A proline sits in a loop just past the end of a strand in our target, the large ribosomal subunit protein eL30 from Thermoproteaceae, offering its nonpolar ring to a nanobody.

The target sequence: MSVSVDISRELQVAVTTGRVLVGYKSTKRSILAGQSKMVIIAANAPIAVKNDLEYYAKLAGVPIFIFPGSSLELGAAVRKPFKISAMSIIEPGQSEILKLVGHA

The starting nanobody: EVQLVESGGGLVKPGGSLRLSCAASGFTFSILAMAWFRQAPGKEREFVSAILRDGSTYYADSVKGRFTISRDNAKNSLYLQMNSLRAEDTAVYYCAAFVRIGGGRFLLYWGQGTLVTVSS

Numbering runs sequentially along each chain, with no antibody scheme. That proline, Pro68, initially meets binder Ala33, Leu52 and Phe98, while CDR3 and the adjoining framework pair backbone to backbone with target Val3, Val5 and Ile7. However plausible, all structures and binding effects here are computed, not measured. Each variant is made from the best design so far, the parent.

The predicted affinity with proline in place of Gly104 and aspartate in place of Leu108, both in CDR3, trails that of the parent. Leu108 pairs with the backbone of target Val5 and lies against Ile7, whereas Gly104 only grazes the target. A carboxylate probably suits that greasy spot poorly, but the variant has no reliable pose, and proline may also strain the loop.

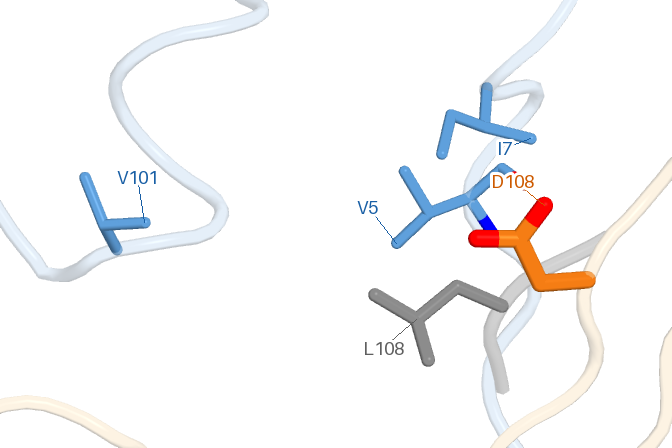
Aspartate in place of Leu108 near target Val5, Ile7 and Val101, with the old side chain gray, the new one orange and the target blue. Only one of the repeated predictions is pictured each time, with dashes for its possible hydrogen bonds; a bond that most other predictions lack is treated as absent in the text.

If the binder takes histidine in place of Leu32 in CDR1, the complex is expected to form less readily. The leucine only brushes target Pro68, and the variant cannot be placed with confidence, so the contacts do not explain the loss. Leucine stays.

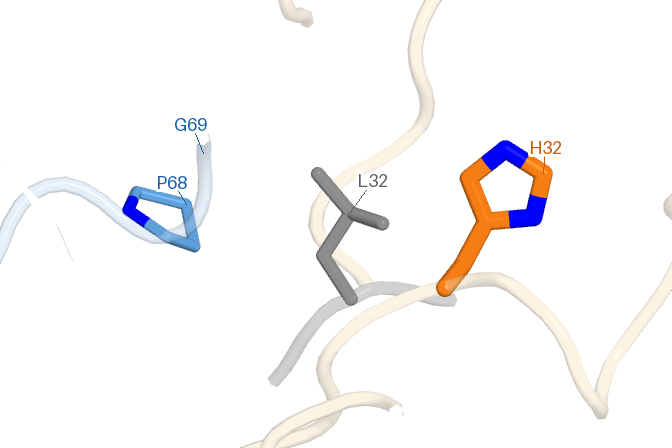
Histidine in place of Leu32, beside target Pro68 and Gly69.

Here's my read on lysine in place of Leu107 and glutamate in place of Tyr109, in CDR3: probably a large gain in predicted affinity. Lys107 keeps the contact with target Asp6 and adds Val5, while Glu109 hydrogen-bonds to target Ser4, where tyrosine merely rested. Polar side chains seem to suit this stretch, though neither change is isolated. The pose also shifts: binder Phe37 reaches target Phe65 and Pro68, and binder Leu32 meets target Glu73, while binder Ala33 and Phe98 leave the proline. This becomes the parent.

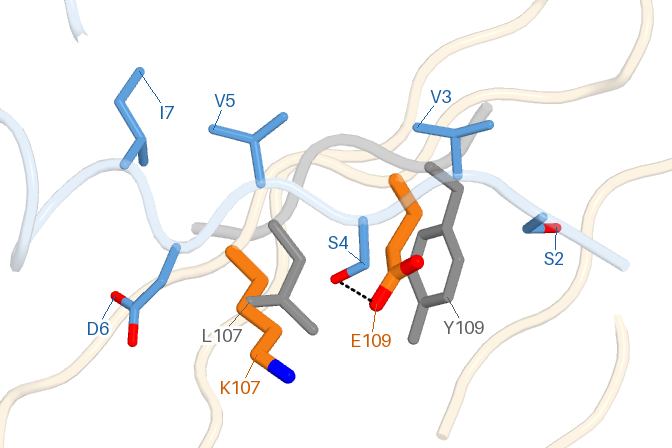
Lysine in place of Leu107 and glutamate in place of Tyr109, along target Ser2 through Ile7.

Predicted binding after putting asparagine in place of Glu109 is sharply reduced. The hydrogen bond to target Ser4 disappears, leaving only glancing contact with Val3 and Ser4, and binder Phe106 no longer leans on target Ser8. In this setting the shorter side chain seems to fall short of its partner, and the parent stands.

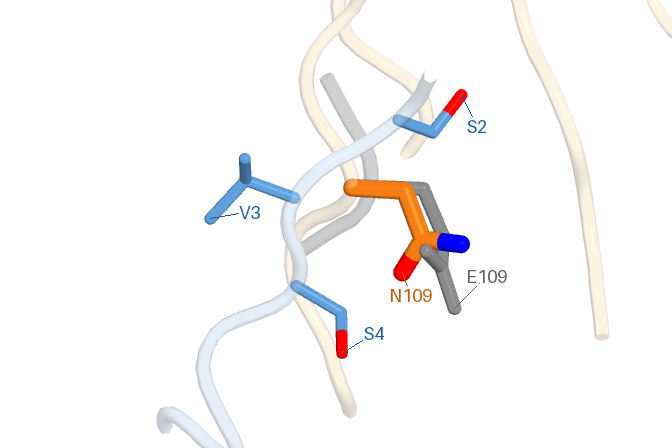
Asparagine in place of Glu109, with target Ser2, Val3 and Ser4.

With serine in place of Gly104, modelled binding comes out stronger than for the parent. Glycine hardly reaches target Ser8, but serine settles against Ala76 on a target helix. Binder Phe98 and Phe106 also regain target Pro68 and Glu73, respectively, so a small side chain may help seat the loop. Serine is carried forward.

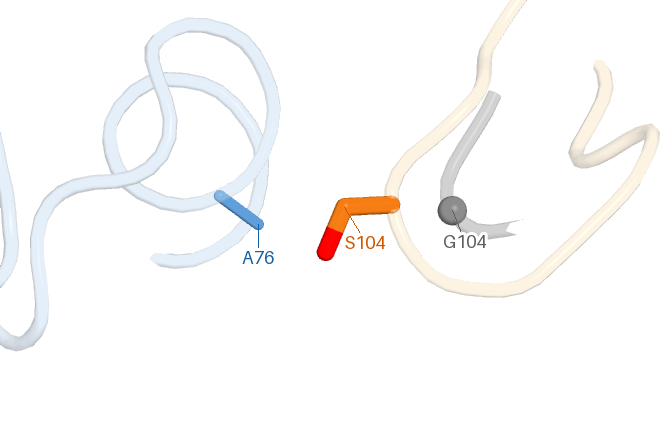
Serine in place of Gly104, next to target Ala76.

Valine in place of Ala50 in CDR2, with tyrosine in place of Leu108, is predicted to make a much looser binder. Ala50 has no steady target contact, while Leu108 now nestles among target Ile7, Phe65 and Pro68. No dependable pose emerges; tyrosine may overfill that hollow, or valine may disturb the nanobody itself.

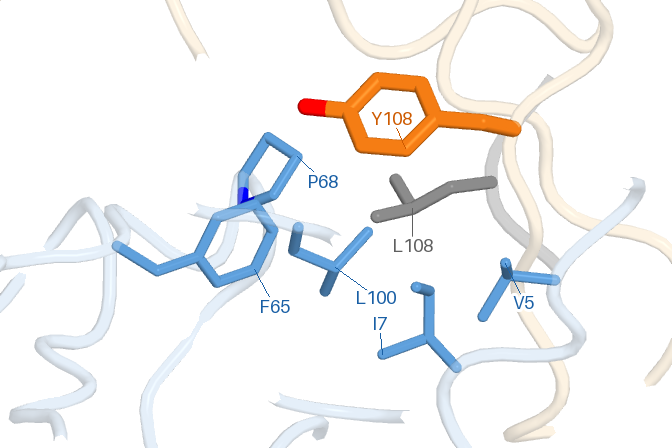
Tyrosine in place of Leu108, among target Val5, Ile7, Phe65 and Pro68.

The computed affinity conferred by histidine in place of Lys107 and asparagine in place of Glu109 exceeds that of the parent. His107 retains the contacts with target Val5 and Asp6 and adds a hydrogen bond to Ser4, and Asn109 bonds to that serine as glutamate did. Asparagine lacked this bond alongside lysine, so its value apparently depends on its neighbours. Both changes are kept.

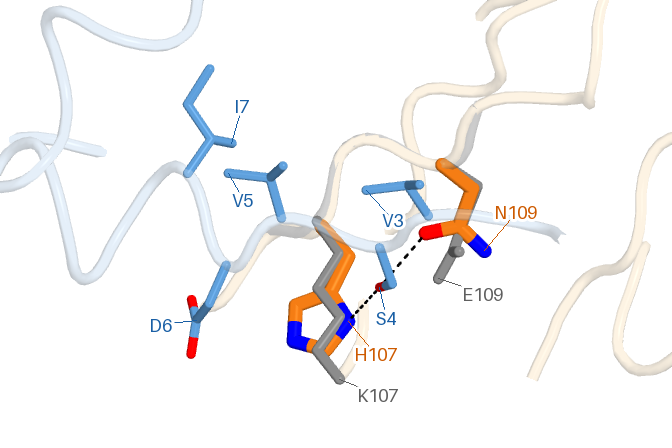
Histidine in place of Lys107 and asparagine in place of Glu109, along target Val3 through Ile7.

Given arginine in place of Tyr58 in CDR2 and valine in place of Leu108, the complex is expected to form far less readily. In the parent, Tyr58 covers target Ala43 and Asn44, and Leu108 fills the nonpolar hollow. The variant finds no convincing position. Valine may be too short and arginine a poor substitute for a ring, but I cannot separate the two.

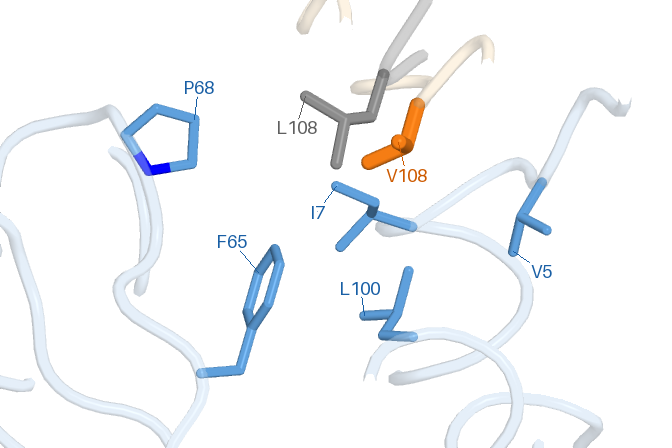
Valine in place of Leu108, with target Val5, Ile7, Phe65 and Pro68.

My read on aspartate in place of Tyr58 and phenylalanine in place of His107 is a large loss in predicted affinity. Aspartate removes the ring lying on target Ala43 and Asn44, and phenylalanine cannot make histidine's side-chain hydrogen bond to target Ser4. Either could matter, and the modelled complex is too uncertain to say which.

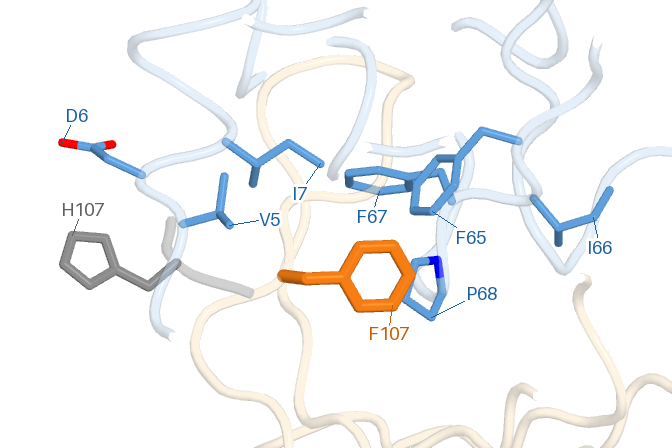
Phenylalanine in place of His107, laid onto the parent's pose near target Val5, Asp6 and Ile7.

After tyrosine in place of Leu52 in CDR2 and leucine in place of His107, computed binding is greatly reduced. Leu52 rests on target Ser70, where a ring might be crowded, and leucine at 107 has no polar group for target Ser4. Without a trustworthy pose, both explanations remain inferences.

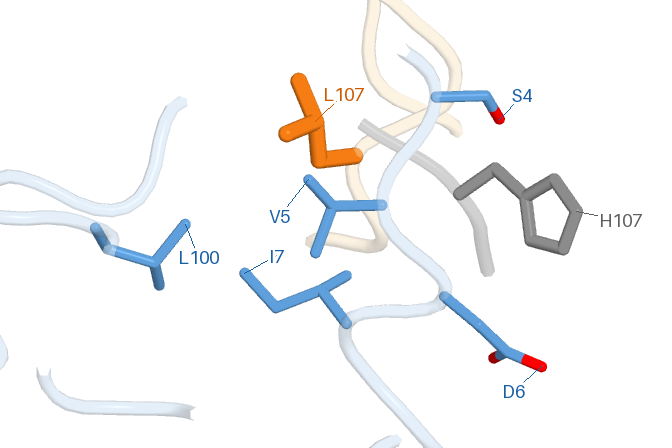
Leucine in place of His107, superimposed on the parent's pose beside target Ser4 through Ile7.

With aspartate in place of Tyr58 and glycine in place of Ser104, predicted binding comes out far weaker than for the parent. Ser104 only skims the target helices in this parent, and earlier designs docked with glycine there, whereas this one has no clear placement. I therefore suspect the loss of tyrosine's contact with target Ala43 and Asn44.

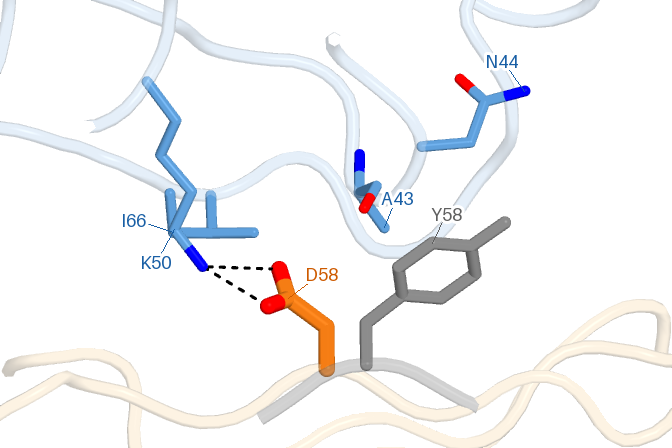
Aspartate in place of Tyr58, near target Ala43, Asn44, Lys50 and Ile66.

Asparagine in place of Leu52 and lysine in place of His107 likely make a much looser binder, by the prediction. The changes remove a nonpolar contact with target Ser70 and the histidine that bonds to target Ser4. They also recreate the binder's Lys107 and Asn109 pairing that fared badly before, though the pose is too doubtful to assign blame.

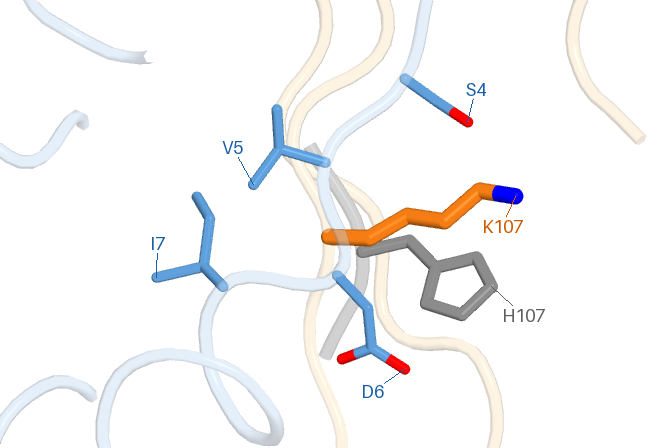
Lysine in place of His107, alongside target Ser4, Val5, Asp6 and Ile7.

The predicted affinity with aspartate in place of Ser104 and serine in place of Asn109 roughly equals that of the parent. Asp104 sits more firmly on target Ala76, and Ser109 preserves a hydrogen bond to target Ser4, but binder His107 loses its own. Gains and losses may cancel, and the parent is retained.

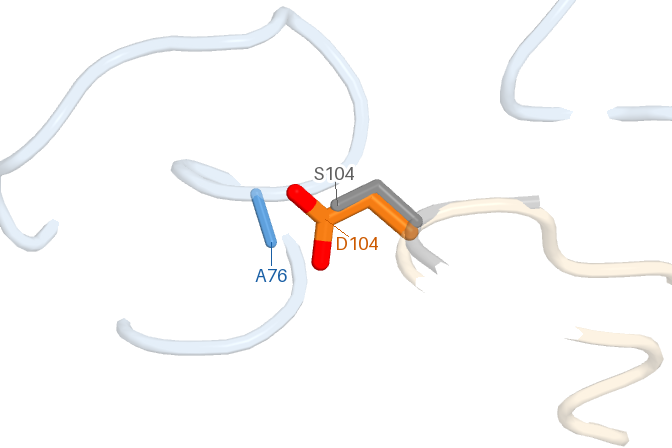
Aspartate in place of Ser104, next to target Ala76.

If the binder takes methionine in place of Phe98 in CDR3, the complex is expected to form more readily. The ring lay against target Phe67, Gly69 and Glu73; methionine keeps Phe67 and trades the others for Ile7 and Pro68. Its flexible chain seems to fit this nonpolar cluster better, and binder Leu52 picks up target Gly69. This is the new parent.

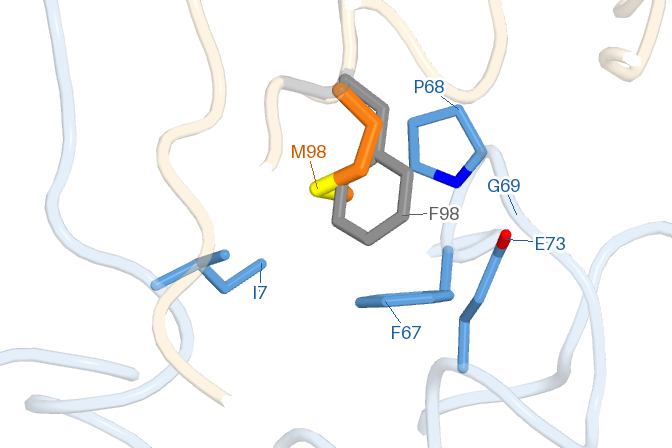
Methionine in place of Phe98, among target Ile7, Phe67, Pro68, Gly69 and Glu73.

Here's my read on phenylalanine in place of Ser104: probably no real difference in modelled affinity. Where serine made only light contact, the new residue lies against target Ala76 and Arg79 and makes backbone hydrogen bonds to Ser8 and Gln12. The contacts do not explain why this brings no benefit. Serine stays.

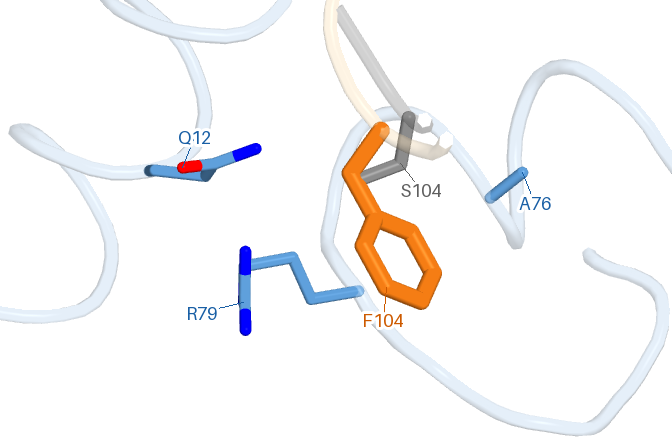
Phenylalanine in place of Ser104, with target Gln12, Ala76 and Arg79.

Predicted binding after asparagine in place of Ala35 in CDR1 and tryptophan in place of Phe106 in CDR3 is heavily reduced. Phe106 pairs with the backbone of target Ile7 and Ser8 and leans on Ala76 and Ala77, while Ala35 just reaches target Pro68. The larger ring could disrupt the pairing, or asparagine could crowd the proline; there is no credible pose to decide it.

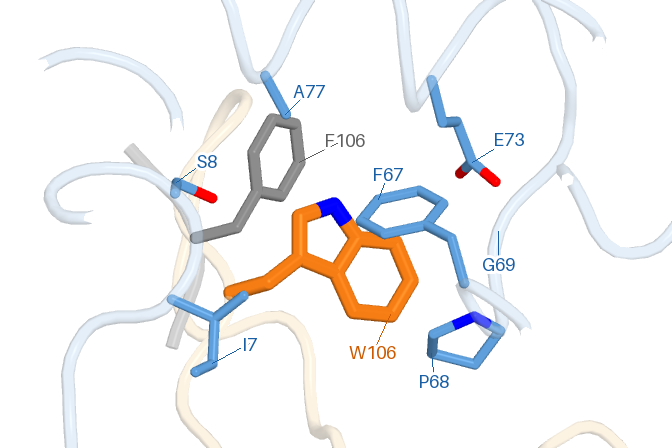
Tryptophan in place of Phe106, near target Ile7, Ser8, Phe67, Glu73 and Ala77.

With tyrosine in place of Leu52 on its own, computed binding comes out far weaker than for the parent. Leucine fits against target Gly69 and Ser70, and the variant has no well-defined pose, suggesting that this loop leaves little room for a rigid ring. The same change could have been enough to sink the earlier pair containing it.

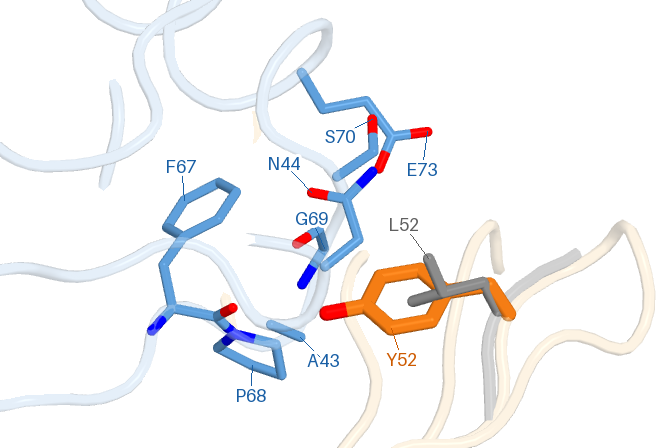
Tyrosine in place of Leu52, laid onto the parent's pose near target Pro68, Gly69 and Ser70.

Tryptophan in place of Ser104 and tyrosine in place of Leu108 are predicted to make a much looser binder. Serine touches the target only lightly, whereas leucine is enclosed by target Ile7, Phe65 and Pro68. The variant cannot be placed reliably, but since position 104 accepted phenylalanine, tyrosine is my likelier culprit.

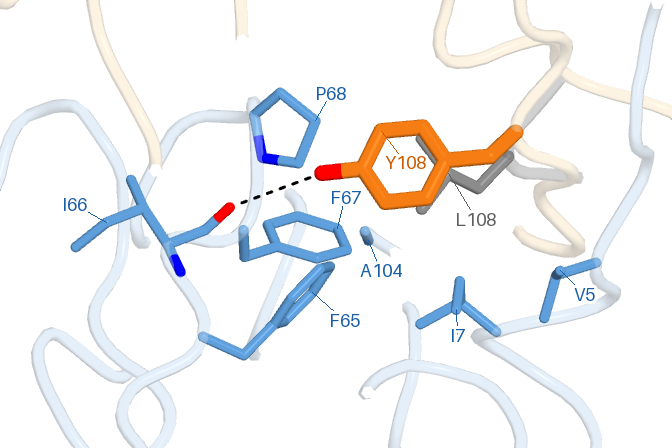
Tyrosine in place of Leu108, with target Val5, Ile7 and Phe65 through Pro68.

The best design differs from the start by Met98, Ser104, His107 and Asn109, and is predicted to bind far better, with a confidently modelled interface.

Its sequence: EVQLVESGGGLVKPGGSLRLSCAASGFTFSILAMAWFRQAPGKEREFVSAILRDGSTYYADSVKGRFTISRDNAKNSLYLQMNSLRAEDTAVYYCAAMVRIGGSRFHLNWGQGTLVTVSS

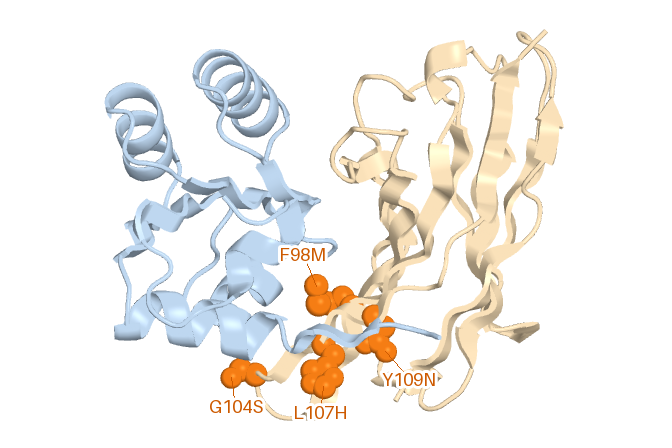
The final complex, with the target pale blue, the binder pale orange and side chains that differ from the start as orange spheres.

The predictions favor a binder that runs along the target's N-terminal strand, pairing its backbone through Phe106, Leu108 and Trp110, with binder Arg105 forming a salt bridge to target Asp6. At binder positions 107 and 109 they favor polar side chains that can hydrogen-bond to target Ser4, chosen as a pair, as with histidine and asparagine. The target's nonpolar patch of Ile7, Phe65, Phe67 and Pro68 is best served by flexible methionine at 98 and leucine at 108, supported by framework Phe37. In CDR2, Leu52 and Tyr58 cover the neighbouring target loops. Position 104 is more forgiving: serine improves on glycine, and phenylalanine adds nothing further.

The clearest things to avoid are tyrosine at 52, histidine at 32, and asparagine at 109 alongside Lys107. Every variant replacing Leu108, Tyr58 or Phe106 also loses predicted affinity. Each of those carries a second change, so the evidence is less direct, but it favors leaving all three alone.